Designing a nanobody against a Trm112 family protein

Target sequence: MNSELLEIICCPETKQELLLAERDVVRKINRSIRDGAIKNRGGETVKERIDGGLIRKDGTVLYPIRKDIPILLIDESIKL

Starting nanobody sequence: QVQLQESGGGLVQAGGSLRLSCAASGSFSSIEAMGWYRQAPGKQRELVAAIGSGGRTRYANSVKGRFTISRDNAANTVYLQMNSLKPEDTAVYYCNVLAFDGGRYLGAYWGQGTQVTVSS

Predicted starting complex, target first:
Amino acid sequence: MNSELLEIICCPETKQELLLAERDVVRKINRSIRDGAIKNRGGETVKERIDGGLIRKDGTVLYPIRKDIPILLIDESIKL
Amino acid sequence: QVQLQESGGGLVQAGGSLRLSCAASGSFSSIEAMGWYRQAPGKQRELVAAIGSGGRTRYANSVKGRFTISRDNAANTVYLQMNSLKPEDTAVYYCNVLAFDGGRYLGAYWGQGTQVTVSS
């Protein structure tokens, strides 16, 4: 996936800019997933690790990327 | 499948203008990002400009103030207005789009490329 075009994709909820998550953010989230300590915005405990994420510019929401597939669904997104 | 139709390239003298267009068609619910890349002989392909479905834009520093990207969301068409062209802008220009269906990424799709040649 081409990283420059990923950065221009908008949040489906607010139309804000999405930014590719840094590696340390992804690792932190994956630790929380492993520990069962994180729920998506649909209320489900997140059980599957992420390979990356797209973070909304306000810093409050991450949309997961798994196997190079961004998931632009509000209910699958993770509150930061 | 997503198909891309590019047009608008050609030969132009320095200081001139060209407008590129790229229309996306096929099986998708949305095109969330569209952009133009260019590749000169012996160089790597580089981003020229990108535009999101929400209208946010990004430009390479070398084209800021001279090039304008826009899109028609209803027609799934992206445009690149290229003004004040320089010989350094000579390259093959490629349309690139990121297609989604129901929030699910389908992939990145590339046009066949259109030659832009700027003579001094």

The site on this Trm112 family protein comprises helical residues E4, L5, E7 and I8, strand residue L18, and loop residues M1, N2, I9, C10, P12, K15, E17, I69, P70, L72 and L73. It is a largely nonpolar surface with several acidic side chains. All structures and binding outcomes here are computed, and none is measured.

Numbering runs sequentially along each chain, without an antibody scheme. Substitutions are always in the nanobody, and target residues are marked as such. Each round modifies the reference, meaning the best design so far, and is compared with it.

1. Problem: How does A33Y/R56F compare with the reference in affinity?

Solution: It is predicted to fall short. In the reference, A33 in CDR1 rests against target L5, while R56 in CDR2 lies against target I8 and forms a salt bridge with target E17. Phenylalanine cannot keep that charge pairing, and tyrosine needs far more room than alanine. Either could matter, but the variant has no reliable pose to settle it.

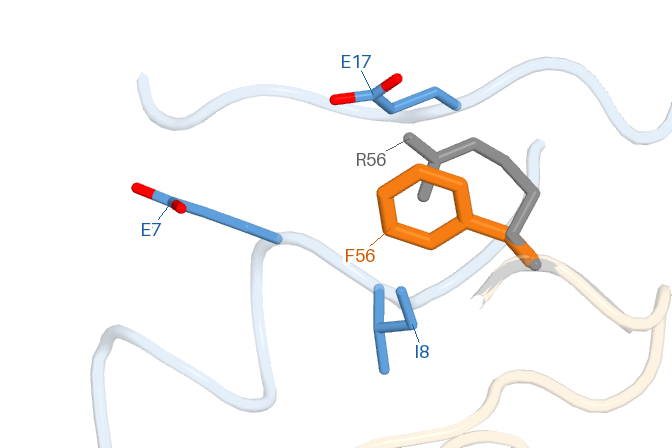
R56F is overlaid on the earlier pose near target E7, I8 and E17, with the old side chain gray, the new one orange and target residues blue. Throughout, dashed lines are the polar contacts of just the one model drawn; the discussion ignores those that don't recur across predictions.

2. Problem: Does F100L/G102A gain or lose affinity?

Solution: It loses predicted affinity. Both positions are in CDR3, where F100 covers target I9, P70 and L72 and G102 grazes target L73. The variant's placement is uncertain. Leucine may fill the nonpolar patch less well than a flat ring, or alanine may restrict the loop.

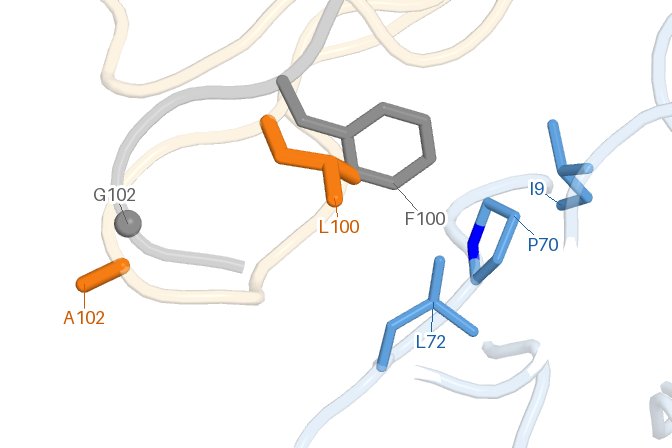
F100L/G102A is shown with target I9, P70 and L72.

3. Problem: Does N96Y/G103F improve affinity?

Solution: No, predicted affinity drops. Within CDR3, N96 touches target L5 and G103 makes a backbone-to-backbone hydrogen bond with target L72. Two large rings arrive together and no dependable pose emerges, so neither can be singled out.

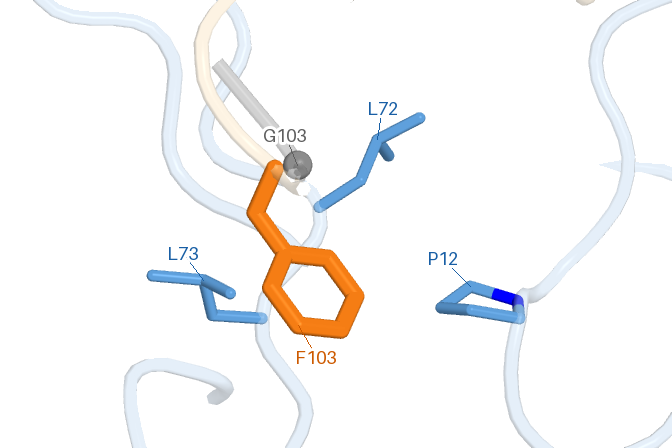
G103F is overlaid on the earlier pose beside target P12, L72 and L73.

4. Problem: Is the effect of A33L on affinity positive, negative or null?

Solution: Negative, by prediction. Alanine's methyl group meets target L5, and with leucine there the complex no longer takes a clear pose. Since this substitution stands alone, it suggests a snug nonpolar spot where a larger hydrophobic group is no advantage.

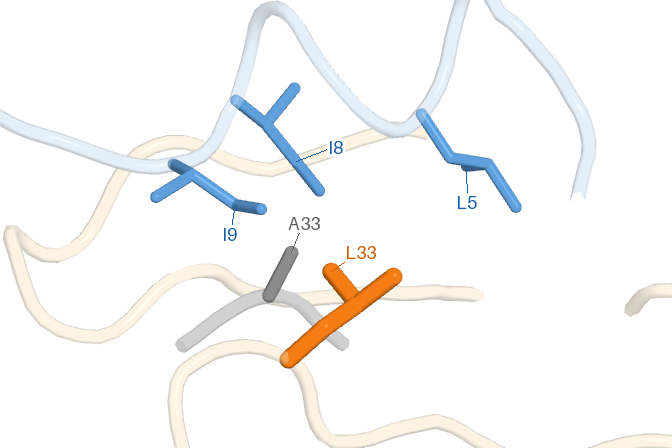
A33L is shown with target L5, I8 and I9.

5. Problem: Is A33F/G103F likely to harm binding?

Solution: Yes, it is predicted to be harmful. The substitutions alter the contact with target L5 and the residue whose backbone bonds to target L72, and the new contacts cannot be established. Round 4 makes crowding at position 33 a plausible cause, leaving the effect of G103F unknown.

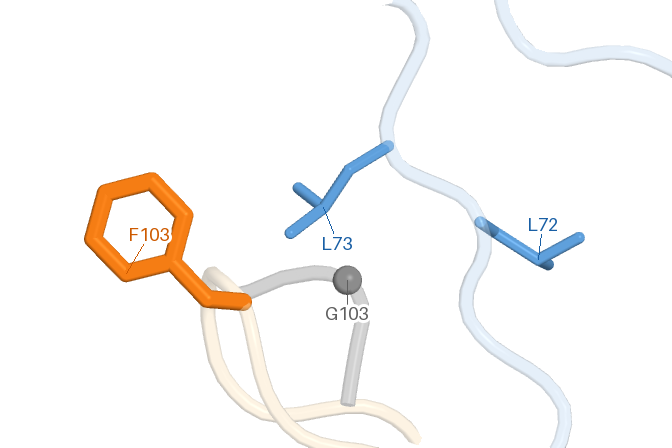
G103F is overlaid on the earlier pose next to target L72 and L73.

6. Problem: How does R56D/F100R compare with the reference?

Solution: Its predicted affinity is lower, and its pose is unresolved. Aspartate replaces the positive partner of target E17 with a like charge. Arginine brings charge to the position that covers nonpolar target I9, P70 and L72. Both look chemically mismatched, though their effects cannot be separated.

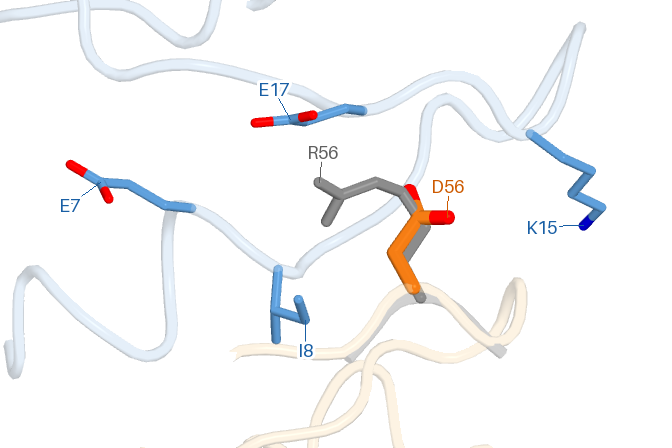
R56D is overlaid on the earlier pose among target E7, I8, K15 and E17.

7. Problem: Does T57I/L98G gain or lose affinity?

Solution: It gains predicted affinity and becomes the reference. In CDR2, T57 skims target I8, whereas I57 has no consistent contact. In CDR3, L98 lies against target L5, L6 and I9, whereas G98 only brushes target M1 and L5.

Elsewhere, N96 loses target L5, but A33 reaches target I8, F100 reaches target M1, and Y105 in CDR3 forms a backbone hydrogen bond with the backbone of target P70. Removing the leucine may let the surfaces settle together differently, although neither substitution is tested alone.

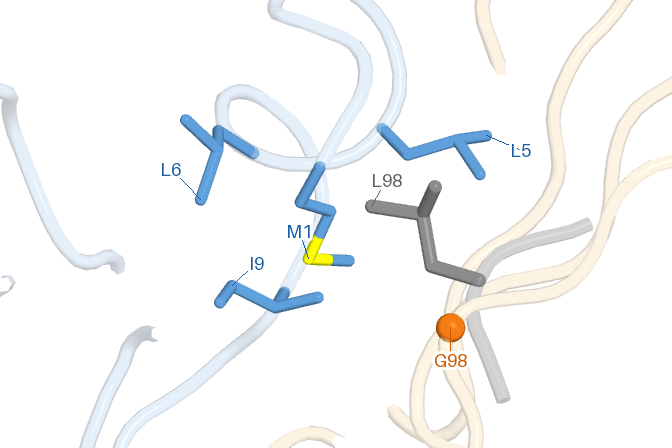
L98G is shown with target M1, L5, L6 and I9.

8. Problem: Does A33S improve affinity?

Solution: No, computed affinity falls. A33 now nestles against target L5 and I8, and the serine variant cannot be placed with confidence. Serine is barely larger, so its hydroxyl probably suits these hydrocarbon neighbors poorly. Together with A33L, this points to a need for a side chain both small and nonpolar.

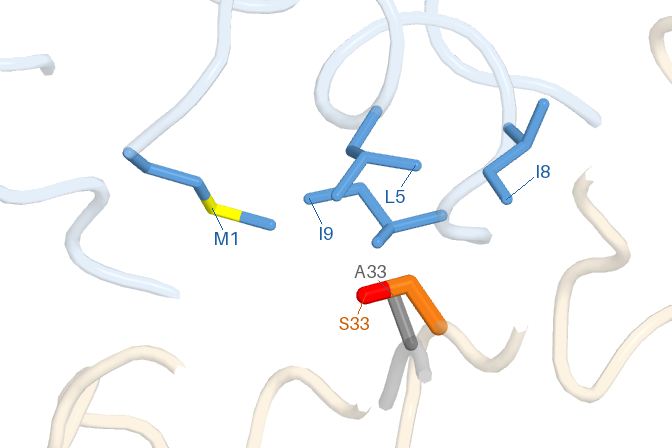
A33S is shown with target M1, L5, I8 and I9.

9. Problem: Is the effect of R58Y/Y105R positive, negative or null?

Solution: Strongly negative in the prediction, with no reliable pose. R58 in CDR2 forms a salt bridge with target E7, which tyrosine cannot do. Y105, besides its backbone bond, lies against target M1, I69 and P70, a nonpolar surface likely to suit a ring better than a charge. Either change could account for the loss.

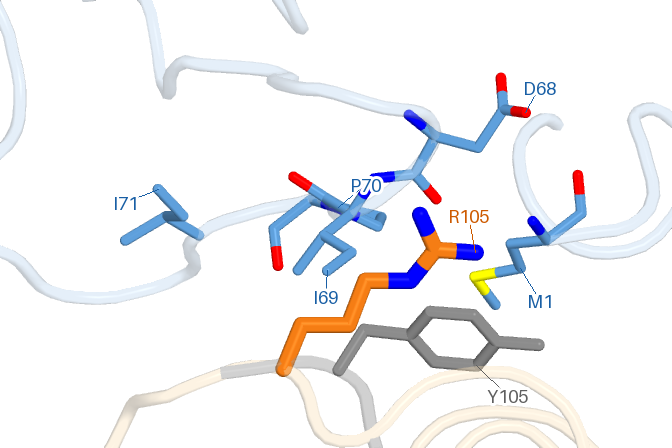
Y105R is overlaid on the earlier pose near target M1, I69 and P70.

10. Problem: Is G54M/I57T likely to harm binding?

Solution: No, it is predicted to help, and both substitutions carry forward. G54 in CDR2 scarcely reaches target C10, while the long, flexible M54 settles against target C10 and K15. Position 57 returns to threonine, still without a stable contact. The added packing is the likelier explanation, though the pair is not separated.

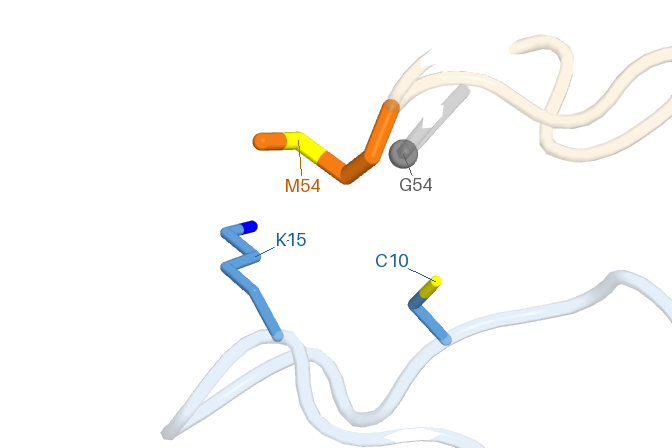
G54M is shown with target C10 and K15.

11. Problem: How does G102R/G103M compare with the reference?

Solution: It outperforms the reference in predicted affinity and replaces it. R102, like the glycine before it, only grazes target L73. At position 103, the backbone bond to target L72 gives way to methionine packing against target P12 and L72. Neighboring R104 loses a salt bridge with target E76 but gains contact with target L73. The extra nonpolar burial may outweigh the lost polar bonds, although a contribution from R102 cannot be excluded.

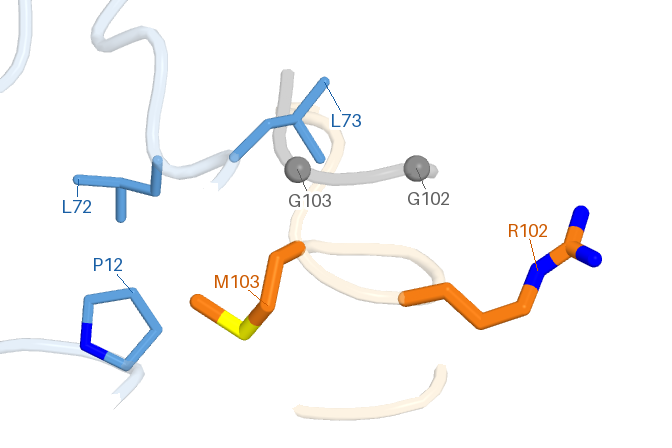
G102R/G103M is shown with target P12, L72 and L73.

12. Problem: Does E32D/R58L gain or lose affinity?

Solution: It loses a great deal of predicted affinity, and no clear pose remains. E32 in CDR1 leans on target I9, which the shorter aspartate may reach less well. Leucine cannot keep the salt bridge from R58 to target E7. Round 9 also removes that bridge, but again alongside another change.

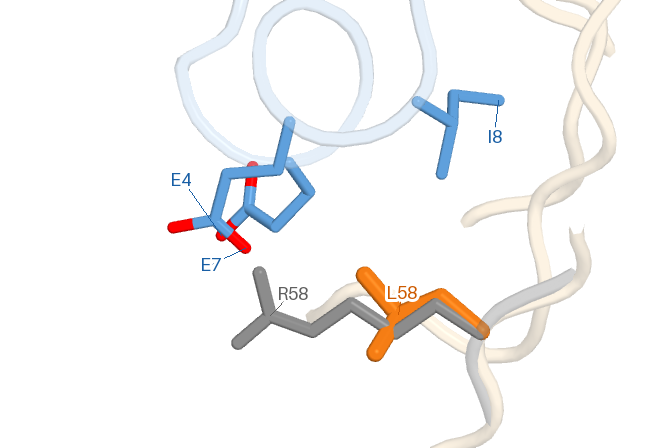
R58L is overlaid on the earlier pose near target E4, E7 and I8.

13. Problem: Does A33H/V97I improve affinity?

Solution: No, predicted affinity drops sharply. Histidine puts a bulky, polar ring where alanine meets target L5 and I8, while V97 in CDR3 has only a glancing contact with target L5. The variant's contacts are uncertain, but rounds 4 and 8 make A33H the stronger suspect.

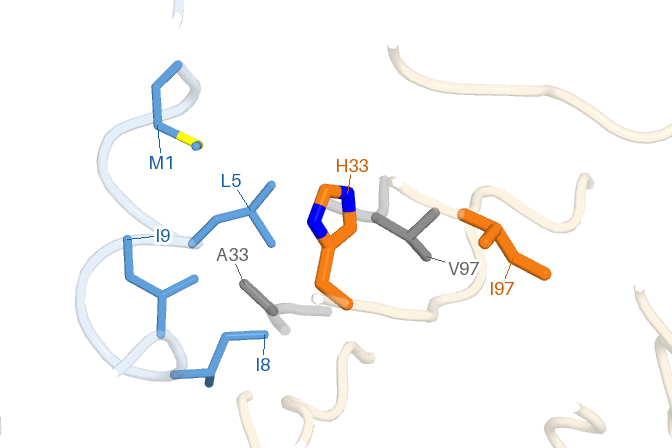
A33H/V97I is shown with target M1, L5, I8 and I9.

14. Problem: Is the effect of F100Y/R102Y positive, negative or null?

Solution: The predicted effect is large and negative. F100 sits among target M1, I9, P70 and L72, where an added hydroxyl might lack room or a bonding partner. R102 hardly meets target L73, but replacing it could affect the loop. Without a trustworthy pose, both explanations remain open.

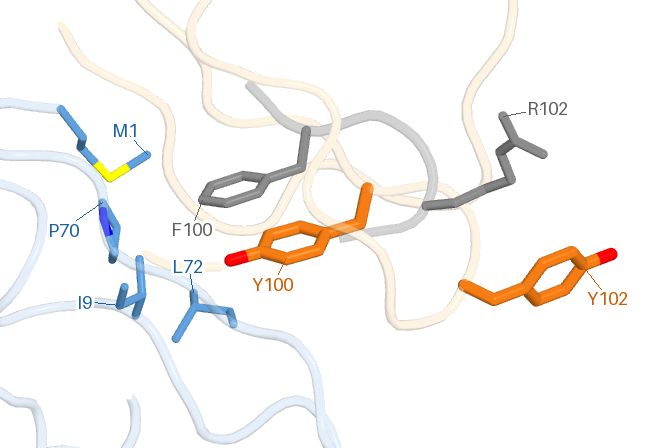
F100Y/R102Y is shown with target M1, I9, P70 and L72.

15. Problem: Is M103W likely to harm binding?

Solution: No, it is predicted to be beneficial, and it becomes the reference. Tryptophan touches the same partners as methionine, target P12 and L72, so its broad, rigid ring presumably covers them more fully. This single substitution shows that the position can take a large aromatic group here, which cautions against blaming G103F for rounds 3 and 5.

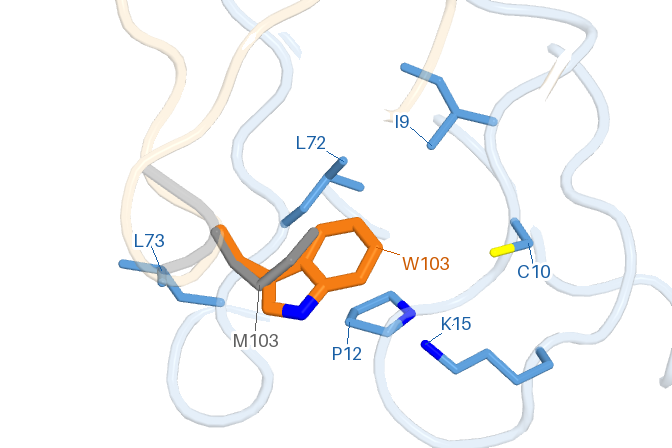
M103W is shown with target I9, C10, P12, K15, L72 and L73.

16. Problem: How does W103V/R104W compare with the reference?

Solution: It falls far short in predicted affinity, with no settled pose. Valine offers target P12 and L72 much less surface than W103 does, and a rigid ring replaces the flexible R104 beside target L73. Lost coverage at 103 would fit round 15, though R104W may contribute.

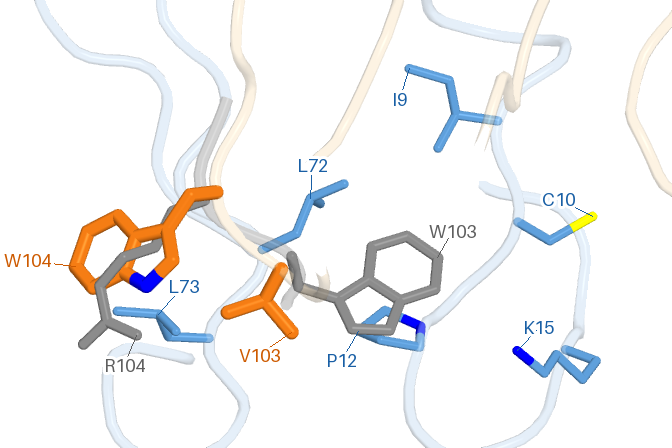
W103V/R104W is shown with target P12, L72 and L73.

17. Problem: Does E32V/R104A gain or lose affinity?

Solution: It suffers a large predicted loss and cannot be positioned reliably. E32 lies against target I9 and R104 against target L73. Charged side chains can pack through their hydrocarbon stems, and both replacements are shorter. Lost reach or lost charge at either position could be responsible.

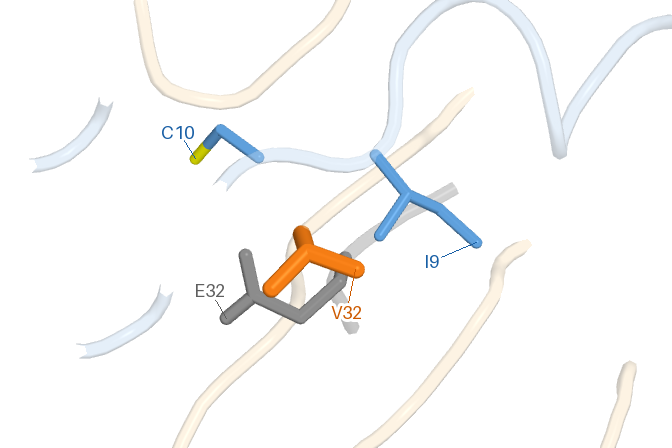
E32V is shown with target I9 and C10.

18. Problem: Does R58Y/N96E improve affinity?

Solution: No, predicted affinity drops steeply. The salt bridge from R58 to target E7 is gone, and Y58 merely brushes target I8. N96 hydrogen-bonds to target N2 in the reference, but E96 only skims target N2 and L5. Framework Y37 also loses its hydrogen bond to target E4, and F100 loses target P70. The disturbance thus appears to spread beyond the substituted pair.

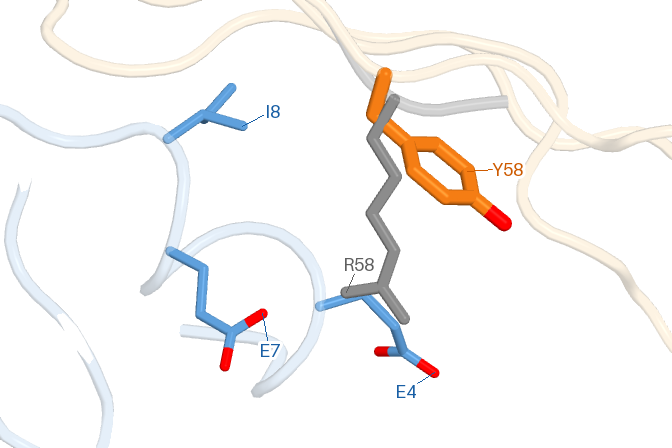
R58Y is shown with target E4, E7 and I8.

The best design overall is the one from round 15, carrying G54M/L98G/G102R/G103W relative to the start. It is predicted to bind far better than the starting nanobody, with moderate confidence in the modelled interface.

Final nanobody sequence: QVQLQESGGGLVQAGGSLRLSCAASGSFSSIEAMGWYRQAPGKQRELVAAIGSMGRTRYANSVKGRFTISRDNAANTVYLQMNSLKPEDTAVYYCNVGAFDRWRYLGAYWGQGTQVTVSS

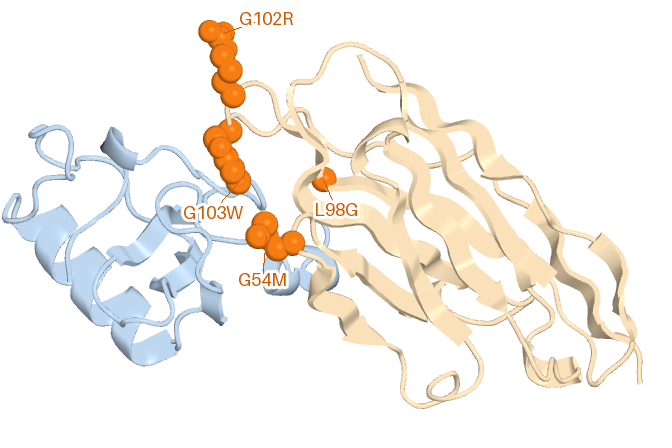
The final complex shows the target in pale blue and the nanobody in pale orange, with side chains that differ from the start as orange spheres.

For this target, the predictions favor broad nonpolar coverage from CDR3: F100 on target I9, P70 and L72, W103 on target P12 and L72, and Y105 on target M1, I69 and P70. They favor small, nonpolar A33 against target L5 and I8. Methionine at 54, which reaches target C10, and glycine at 98 are also favored, though each arrives with a second substitution.

Around this core, the favored design pairs R56 with target E17 and R58 with target E7, and hydrogen-bonds Y37 to target E4 and N96 to target N2. The long side chains of E32 and R104 rest on target I9 and L73, respectively.

The clearest thing to avoid is added bulk or polarity at position 33. On the less direct evidence of paired substitutions, the predictions also disfavor removing either arginine salt bridge, replacing F100 or Y105, and shortening the side chains at 32, 103 or 104.